Mutational analysis of a minibinder against an Adineta galectin

The site on this galectin from Adineta posed a problem of mixed chemistry. Aliphatic and aromatic side chains lay among arginines, a lysine and exposed loop backbone, so a binder had to cover greasy surface while accommodating charged and polar groups beside it. The starting design was a helical minibinder of 80 residues that met the site with its second and third helices.

Target sequence: MWISGWPGQCRRMDDGQTFETIKRLTFNCAVGRNSYSTGNHRIRIKLHYGSAFVGIRSRHIQVEPNLNKMYCGTPSTYGWYTHGRRFVDGQWDGERIHISNADGAVIELTLHCNEHRLSIVICKDSSERDEIEVNDLHCPFPWCLFVQINRIGARLSLV

Starting binder sequence: GVKLTEKQKKEMYAEFEKRVEAVKTNEQLVELAKSYVLEVVARLIAENPEYSEKERDELFDLVKDLMTEKSMDFLPKFNN

In silico complex, binder last:
Amino acid sequence: MWISGWPGQCRRMDDGQTFETIKRLTFNCAVGRNSYSTGNHRIRIKLHYGSAFVGIRSRHIQVEPNLNKMYCGTPSTYGWYTHGRRFVDGQWDGERIHISNADGAVIELTLHCNEHRLSIVICKDSSERDEIEVNDLHCPFPWCLFVQINRIGARLSLV
Amino acid sequence: GVKLTEKQKKEMYAEFEKRVEAVKTNEQLVELAKSYVLEVVARLIAENPEYSEKERDELFDLVKDLMTEKSMDFLPKFNN
């Protein structure tokens, strides 16, 4: 379930299960409705078309409704851009995923809240996987799903 | 479809890197990237007048994707 911050720049479909960009030259973000503080939580995302950042943020460190910011590069953000880049607390931390075209990929993000870890599996023709240690001072609970999509017509769904 | 040569990419990235030197914030980086995409696309369209509307759209999306990826190289300078 999605909470979108960018009116007029993207749309939500399928009762909030799908997020899609509708304008060019935008950096569209969405934040998941659910909050996570304990246990293991598996979130499956289908990237229908385009590229996306997929990860988490602290619910307490809010996303402003602003098209002029790459939130993957801001504090509290942990995750991966589907073209390979890993971000740890908004800092680029290497190229960890080696998929040249993520169209149609299934992304499985696992929140290991008790262990302060975030893991990903991206599946298309083969599977790529990685994990990040999450600093609880920089990303305090509760965690929420965070995504950013950039290309017009880029589309992803919770599955 | 529409492609950029490796030489074209290197020249585009080198000029963008020069302009990023004056950038102080994440927001300014995004504004620079947006304006530079428009500038590069306009120049490449002028150099390739035979491009159809479809090819112009593909070029725009290609340049935007490349500049989005390149911009991420500079995000760390604004978080500390």

All structures, and all gains, losses and ties described here, were computed rather than measured. Each candidate was made from, and compared with, the current lead, which was initially the starting design. Mutations are always in the binder, and target residues are identified as such.

(1) The first candidate combined S71→F + L75→F + P76→G in helix 3. S71 had rested on target M70, L75 on target M70, G73 and F87, and P76 had only grazed target Q91 and W92. The combination ranked worse, and no reliable binding pose emerged. The rings may have crowded the surface around target M70, or glycine may have loosened the helix, but these effects could not be separated.

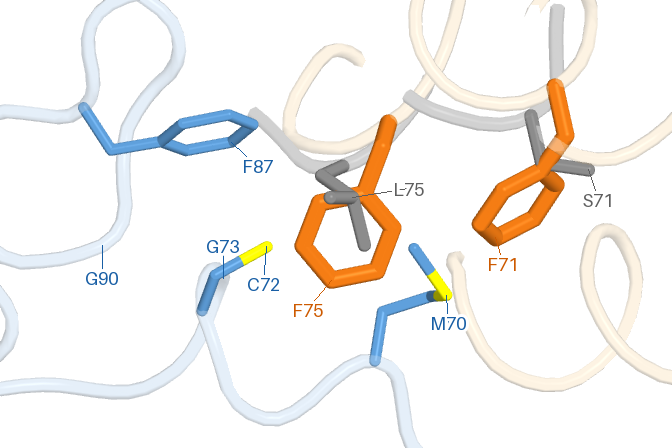
S71→F and L75→F near target M70, G73 and F87, with old side chains in gray, new ones in orange and target residues in blue. Here and below, any dashes link polar atoms that lie close in one sampled model; the description keeps to bonds found in a majority of the models.

(2) E31→A shortened a helix 2 glutamate that had packed against target N68 and hydrogen-bonded to it. The mutation was predicted to be harmless, though no improvement, and the current lead was kept. Alanine made no lasting contact with the target, which suggested that the original hydrogen bond contributed little.

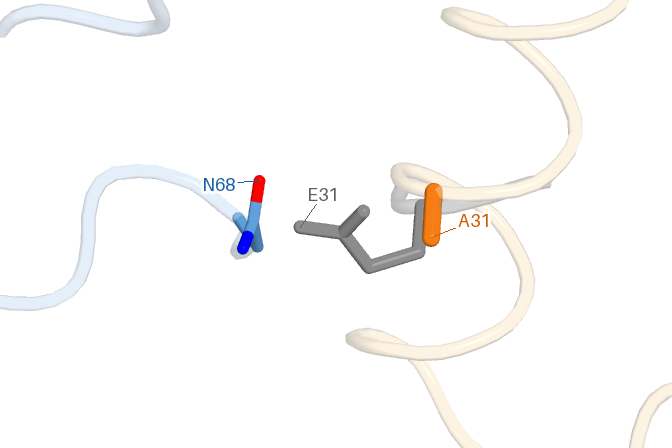
E31→A beside target N68.

(3) D73→Q removed the charge from a helix 3 residue that had formed a salt bridge with target R85. This candidate ranked worse and could not be placed on the target with confidence. A short, negatively charged side chain probably suited the arginine better than a longer, neutral amide.

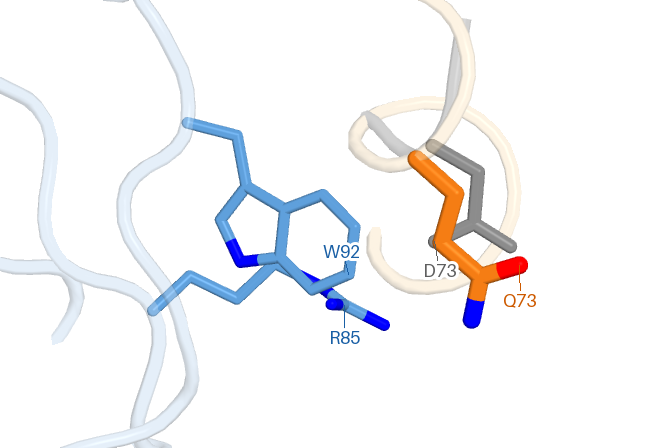
D73→Q with target R85 and W92.

(4) M72→Q altered a helix 3 methionine that had lain against target Y81, R85 and F87. The prediction was that this would be harmful, and the pose was uncertain. Glutamine is similar to methionine in length, but its polar tip was presumably a poor match for a patch lined with aromatic rings.

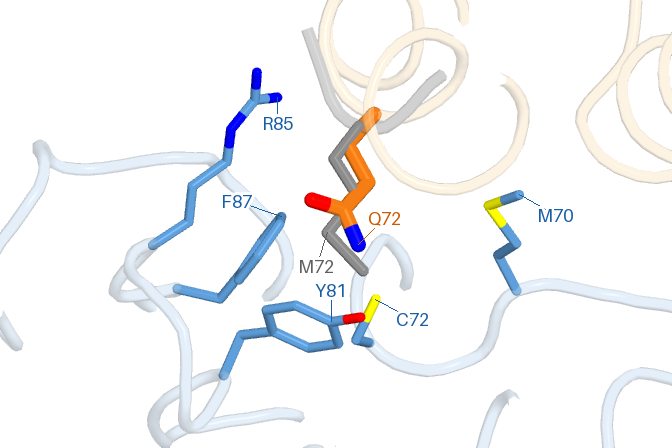
M72→Q among target Y81, R85 and F87.

(5) V30→I added a methyl group in helix 2, where valine had packed against target F27, N68 and K69. Despite the small change, the candidate ranked worse. No dependable pose was available to explain this, although the position may have had little room for extra bulk.

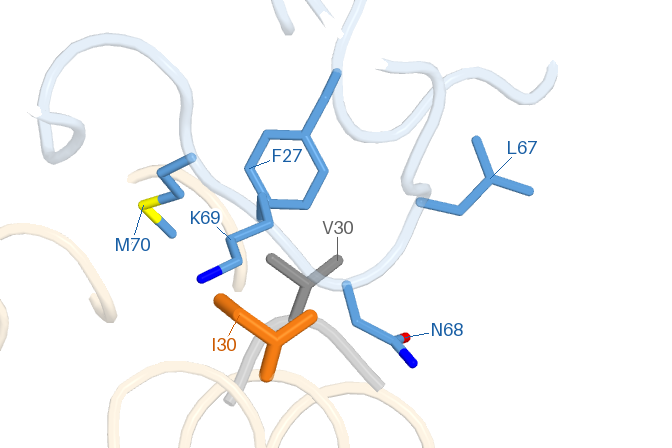
V30→I near target F27, N68 and K69.

(6) N26→Y replaced a helix 2 asparagine that had touched target K69 and hydrogen-bonded to the backbone of target M70. The mutation was predicted to be harmful and left the binder's placement in doubt. A large ring would probably have been unable to reproduce the amide's close approach to that backbone.

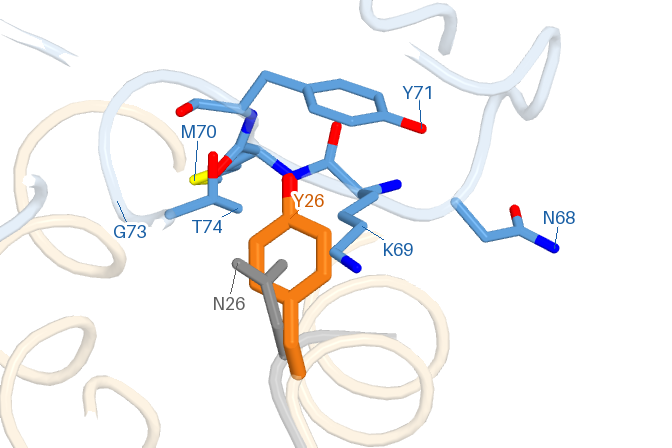
N26→Y laid onto the earlier design's pose, near target K69 and M70.

(7) M72→W put a bulky aromatic residue in place of the methionine contacting target Y81, R85 and F87. It ranked worse, again without a trustworthy pose. Together with the glutamine result, this suggested that the patch favored a side chain that was both nonpolar and flexible enough to fit between its neighbors.

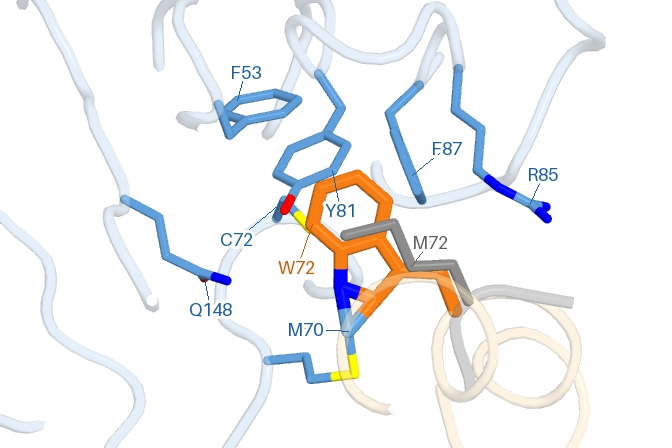
M72→W among target Y81, R85 and F87.

(8) K64→E reversed a charge in helix 3. The lysine had packed on target L25 and hydrogen-bonded to the backbone of target T26 and N150. The candidate ranked far better and became the current lead. Glutamate still packed on target L25, now hydrogen-bonded to its backbone, and formed a salt bridge with target R24. With target R24 and R151 both nearby, exchanging a positive charge for a negative one probably turned repulsion into attraction.

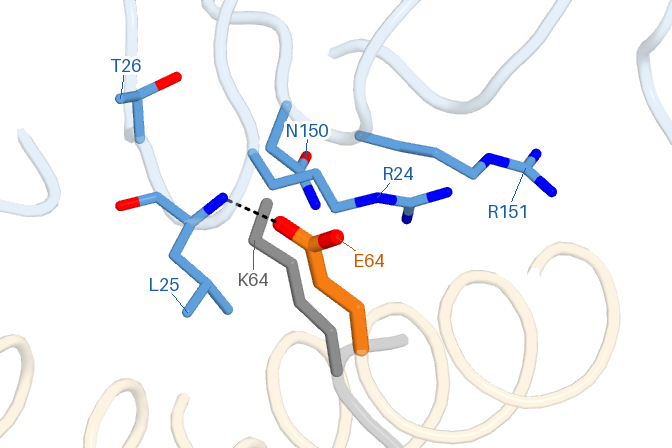
K64→E with target R24, L25, T26, N150 and R151.

(9) E27→Q neutralized a helix 2 glutamate that had packed on target K69 and formed a salt bridge with it. The ranking was essentially unchanged, and the mutation was not kept. Glutamine instead hydrogen-bonded to target N66 and touched target N68. Elsewhere, binder K34 gained a hydrogen bond to the backbone of target L67, while binder E64 lost its salt bridge with target R24. These gains and losses may have roughly canceled.

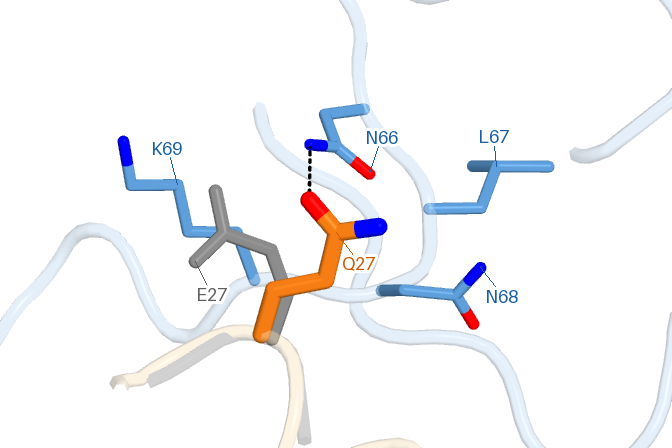
E27→Q with target N66, N68 and K69.

(10) N26→T shortened the asparagine that, in the current lead, packed on target K69 and M70 and hydrogen-bonded to the latter's backbone. This was predicted to be harmful. Threonine only brushed target N68, and although some contacts formed elsewhere, binder E27 lost its salt bridge with target K69 and binder S71 left target M70. Since tyrosine had also ranked worse, asparagine's particular reach and hydrogen bonding seemed to help position this end of the interface.

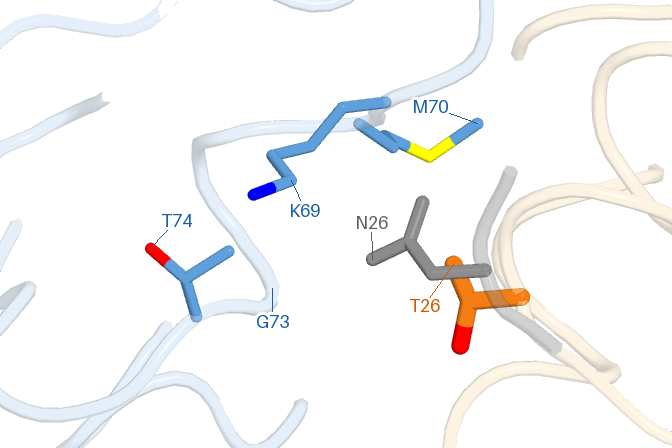
N26→T near target K69 and M70.

(11) D61→N exchanged an acid for its amide in helix 3. The aspartate had formed a salt bridge with target R24, hydrogen-bonded to target Y49 and packed on target R151. The mutation was predicted to be helpful and was carried forward. Asparagine hydrogen-bonded to target R24 and kept the packing on target R151, while binder E69 gained a salt bridge with target R96. With binder D57 and E64 already engaging target R24, a neutral partner may have eased the crowding of negative charge, though the contacts did not establish this.

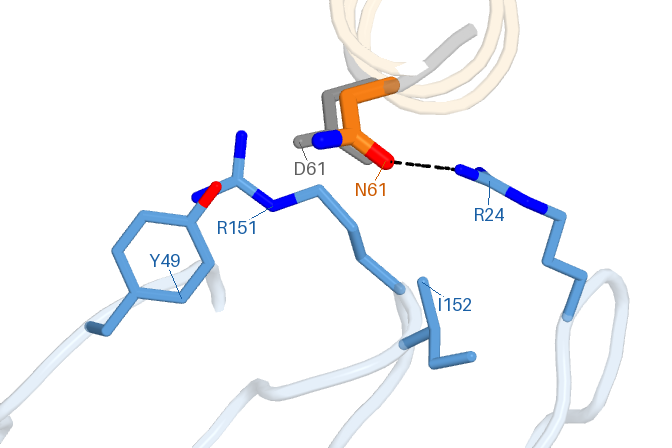
D61→N with target R24, Y49 and R151.

(12) E17→D + A33→F + P76→N changed a residue in each helix. Neither E17 nor A33 had made steady contact with the target, and P76 had only skimmed target W92. The candidate ranked better and took over as the current lead. D17 remained out of contact, but F33 packed on target L25 and F27, and N76 packed on target Q91 and W92 and hydrogen-bonded to the latter's backbone. Added nonpolar coverage, the new hydrogen bond and removal of a helical proline were all plausible contributors, and none was tested alone.

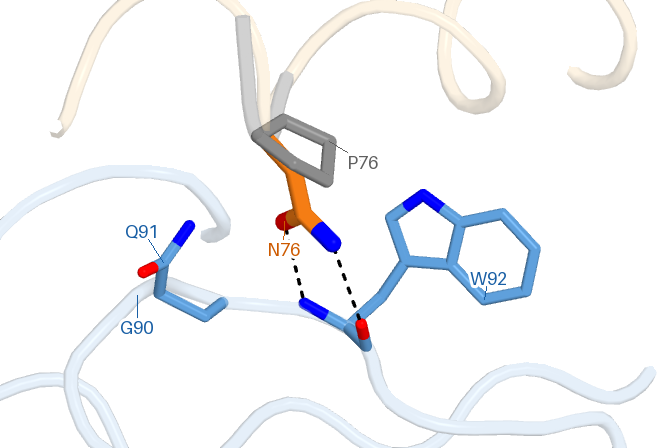
P76→N with target G90, Q91 and W92.

(13) The next candidate carried L38→E + E69→L + K77→D. L38 had touched target L25, E69 had engaged target R85 through a salt bridge and a backbone hydrogen bond, and K77 had no steady partner. The set was predicted to be neutral and was not adopted. E38 still touched target L25, D77 made no contact, and L69 kept the backbone bond while packing on target Y81 and H83. That packing may have offset the lost salt bridge.

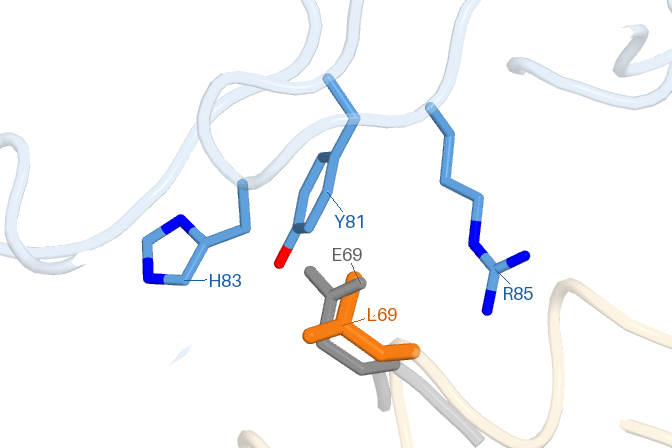
E69→L with target Y81, H83 and R85.

(14) D65→G removed a helix 3 side chain that had formed a salt bridge with target R151. The candidate ranked about level with the current lead, which was retained. Glycine had no stable contact, and binder N61 also lost its packing on target R151. The ion pair apparently added little, as is common when charges are exposed to water.

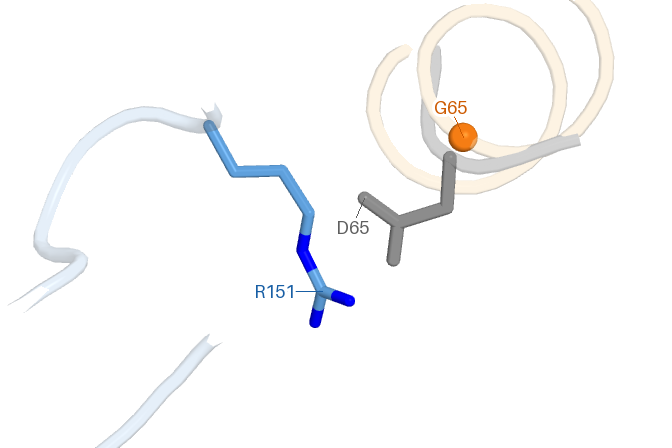
D65→G beside target R151.

(15) E31→A was tested again, now in a background where the glutamate's only contact was its hydrogen bond to target N68. Once more it was predicted to be harmless and was not carried forward. Alanine lost that contact, while binder E69 picked up packing on target Y81. Agreement across both backgrounds supported the view that this hydrogen bond was dispensable.

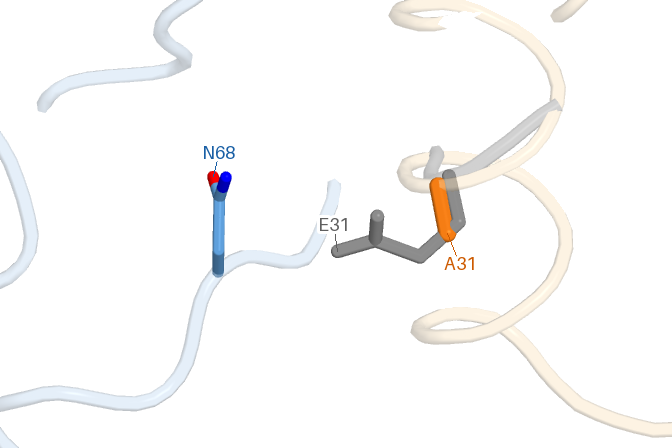
E31→A next to target N68.

(16) E27→Q + F33→L + N76→T altered contacts on both binding helices. E27 had paired with target K69, F33 had covered target L25 and F27, and N76 had packed on target Q91 and W92 with a hydrogen bond to the W92 backbone. A worse ranking followed. Q27 touched target L67, L33 reached only target F27, and T76 kept the packing without the hydrogen bond. Because E27→Q alone had been neutral in an earlier background, the changes at 33 and 76 were the likelier causes, separately or together.

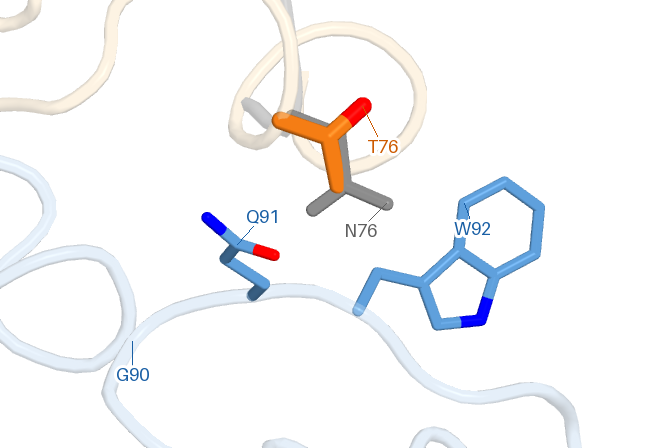
N76→T with target G90, Q91 and W92.

(17) In E31→K + F60→L + N80→M, the original residues had respectively hydrogen-bonded to target N68, packed on target R24 and L25, and hydrogen-bonded to target Q91. The ranking barely moved, and the current lead stood. K31 and M80 had no steady contacts, and L60 touched only target R24. Binder K34 gained a hydrogen bond to target N68, perhaps compensating in part. Binder E64 again lost its salt bridge without an overall penalty, suggesting that its benefit extended beyond that pairing.

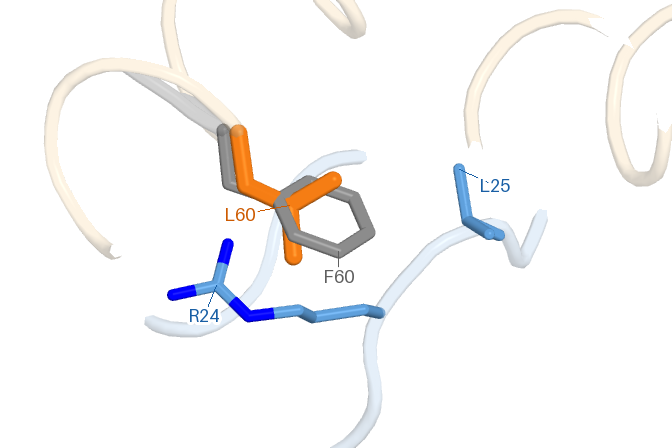
F60→L with target R24 and L25.

(18) V30→S placed a small polar residue where valine had packed on target F27, N68 and K69. The mutation was predicted to be harmless but brought no gain and was set aside. Serine touched only target F27, and packing by binder T68 on target F27 and binder M72 on target F87 was lost. The contacts did not explain the tolerance, but the position seemed to accept shrinkage more readily than growth, with the caveat that isoleucine had been tested in another background.

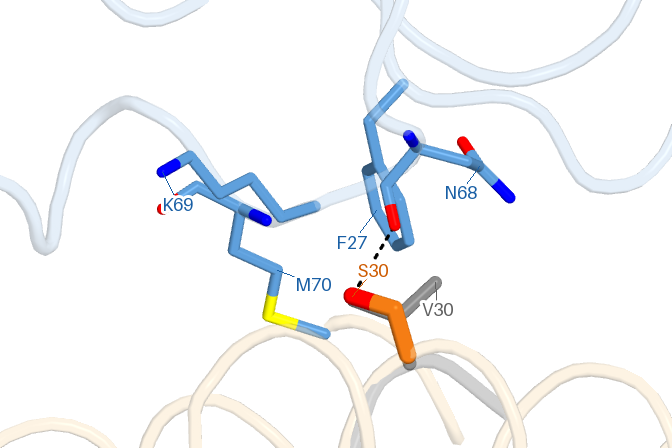
V30→S near target F27, N68 and K69.

(19) V37→R + E64→S + D73→L changed residues across the interface. V37 had packed on target L25, E64 had engaged target R24, L25 and R151, and D73 had formed a salt bridge with target R85. The candidate ranked far worse. R37 hydrogen-bonded to the backbone of target L25, S64 scarcely reached target N150, and L73 packed on target R85 and W92. Binder F33, K34 and L38 all lost their packing on target L25. Uncovering that leucine, removing acids and adding a positive charge near the target's arginines could each have contributed.

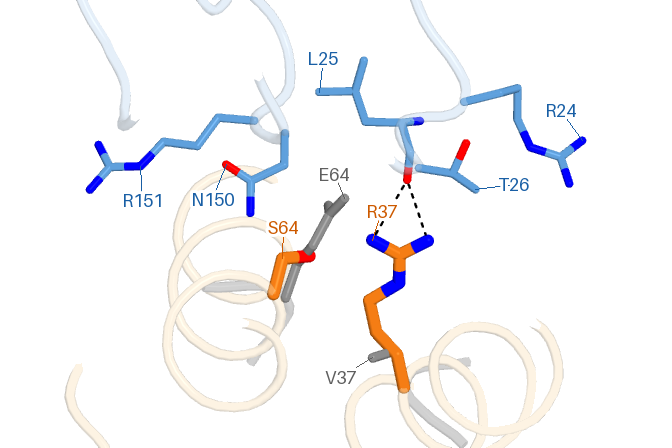
V37→R and E64→S with target R24, L25, N150 and R151.

The best design overall was candidate 12, which carried E17→D + A33→F + D61→N + K64→E + P76→N. It ranked far better than the starting design, and its interface was predicted with confidence.

Final binder sequence: GVKLTEKQKKEMYAEFDKRVEAVKTNEQLVELFKSYVLEVVARLIAENPEYSEKERDELFNLVEDLMTEKSMDFLNKFNN

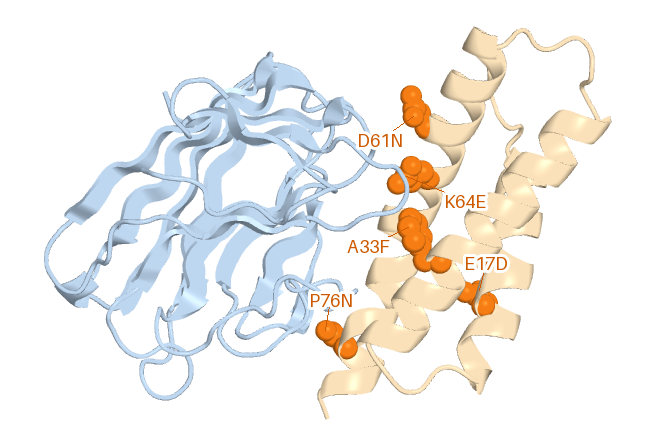
The final complex, with the target in pale blue, the binder in pale orange and side chains that differ from the start as orange spheres.

Overall, the predictions favored nonpolar coverage of target L25 and F27, with well-placed polar groups around it. The clearest preference was for glutamate over lysine at binder position 64, near target R24 and R151, with neutral asparagine rather than another acid at 61. Binder F33, V37 and L38 covered target L25, and F33 also reached target F27, although the evidence for these positions came from combined mutations.

Around target Y81, R85 and F87, the predictions favored flexible, nonpolar methionine at binder position 72 and aspartate at 73. Asparagine was preferred at 26, where it bonded to the backbone of target M70, and more tentatively at 76, where it bonded to that of target W92. The side-chain polar contacts of binder 27, 31 and 65 appeared individually dispensable. Changes to avoid were a positive charge at 64, a polar or bulky residue at 72, loss of the acid at 73, replacement of asparagine at 26, extra bulk at 30 and, less certainly, added rings at 71 and 75.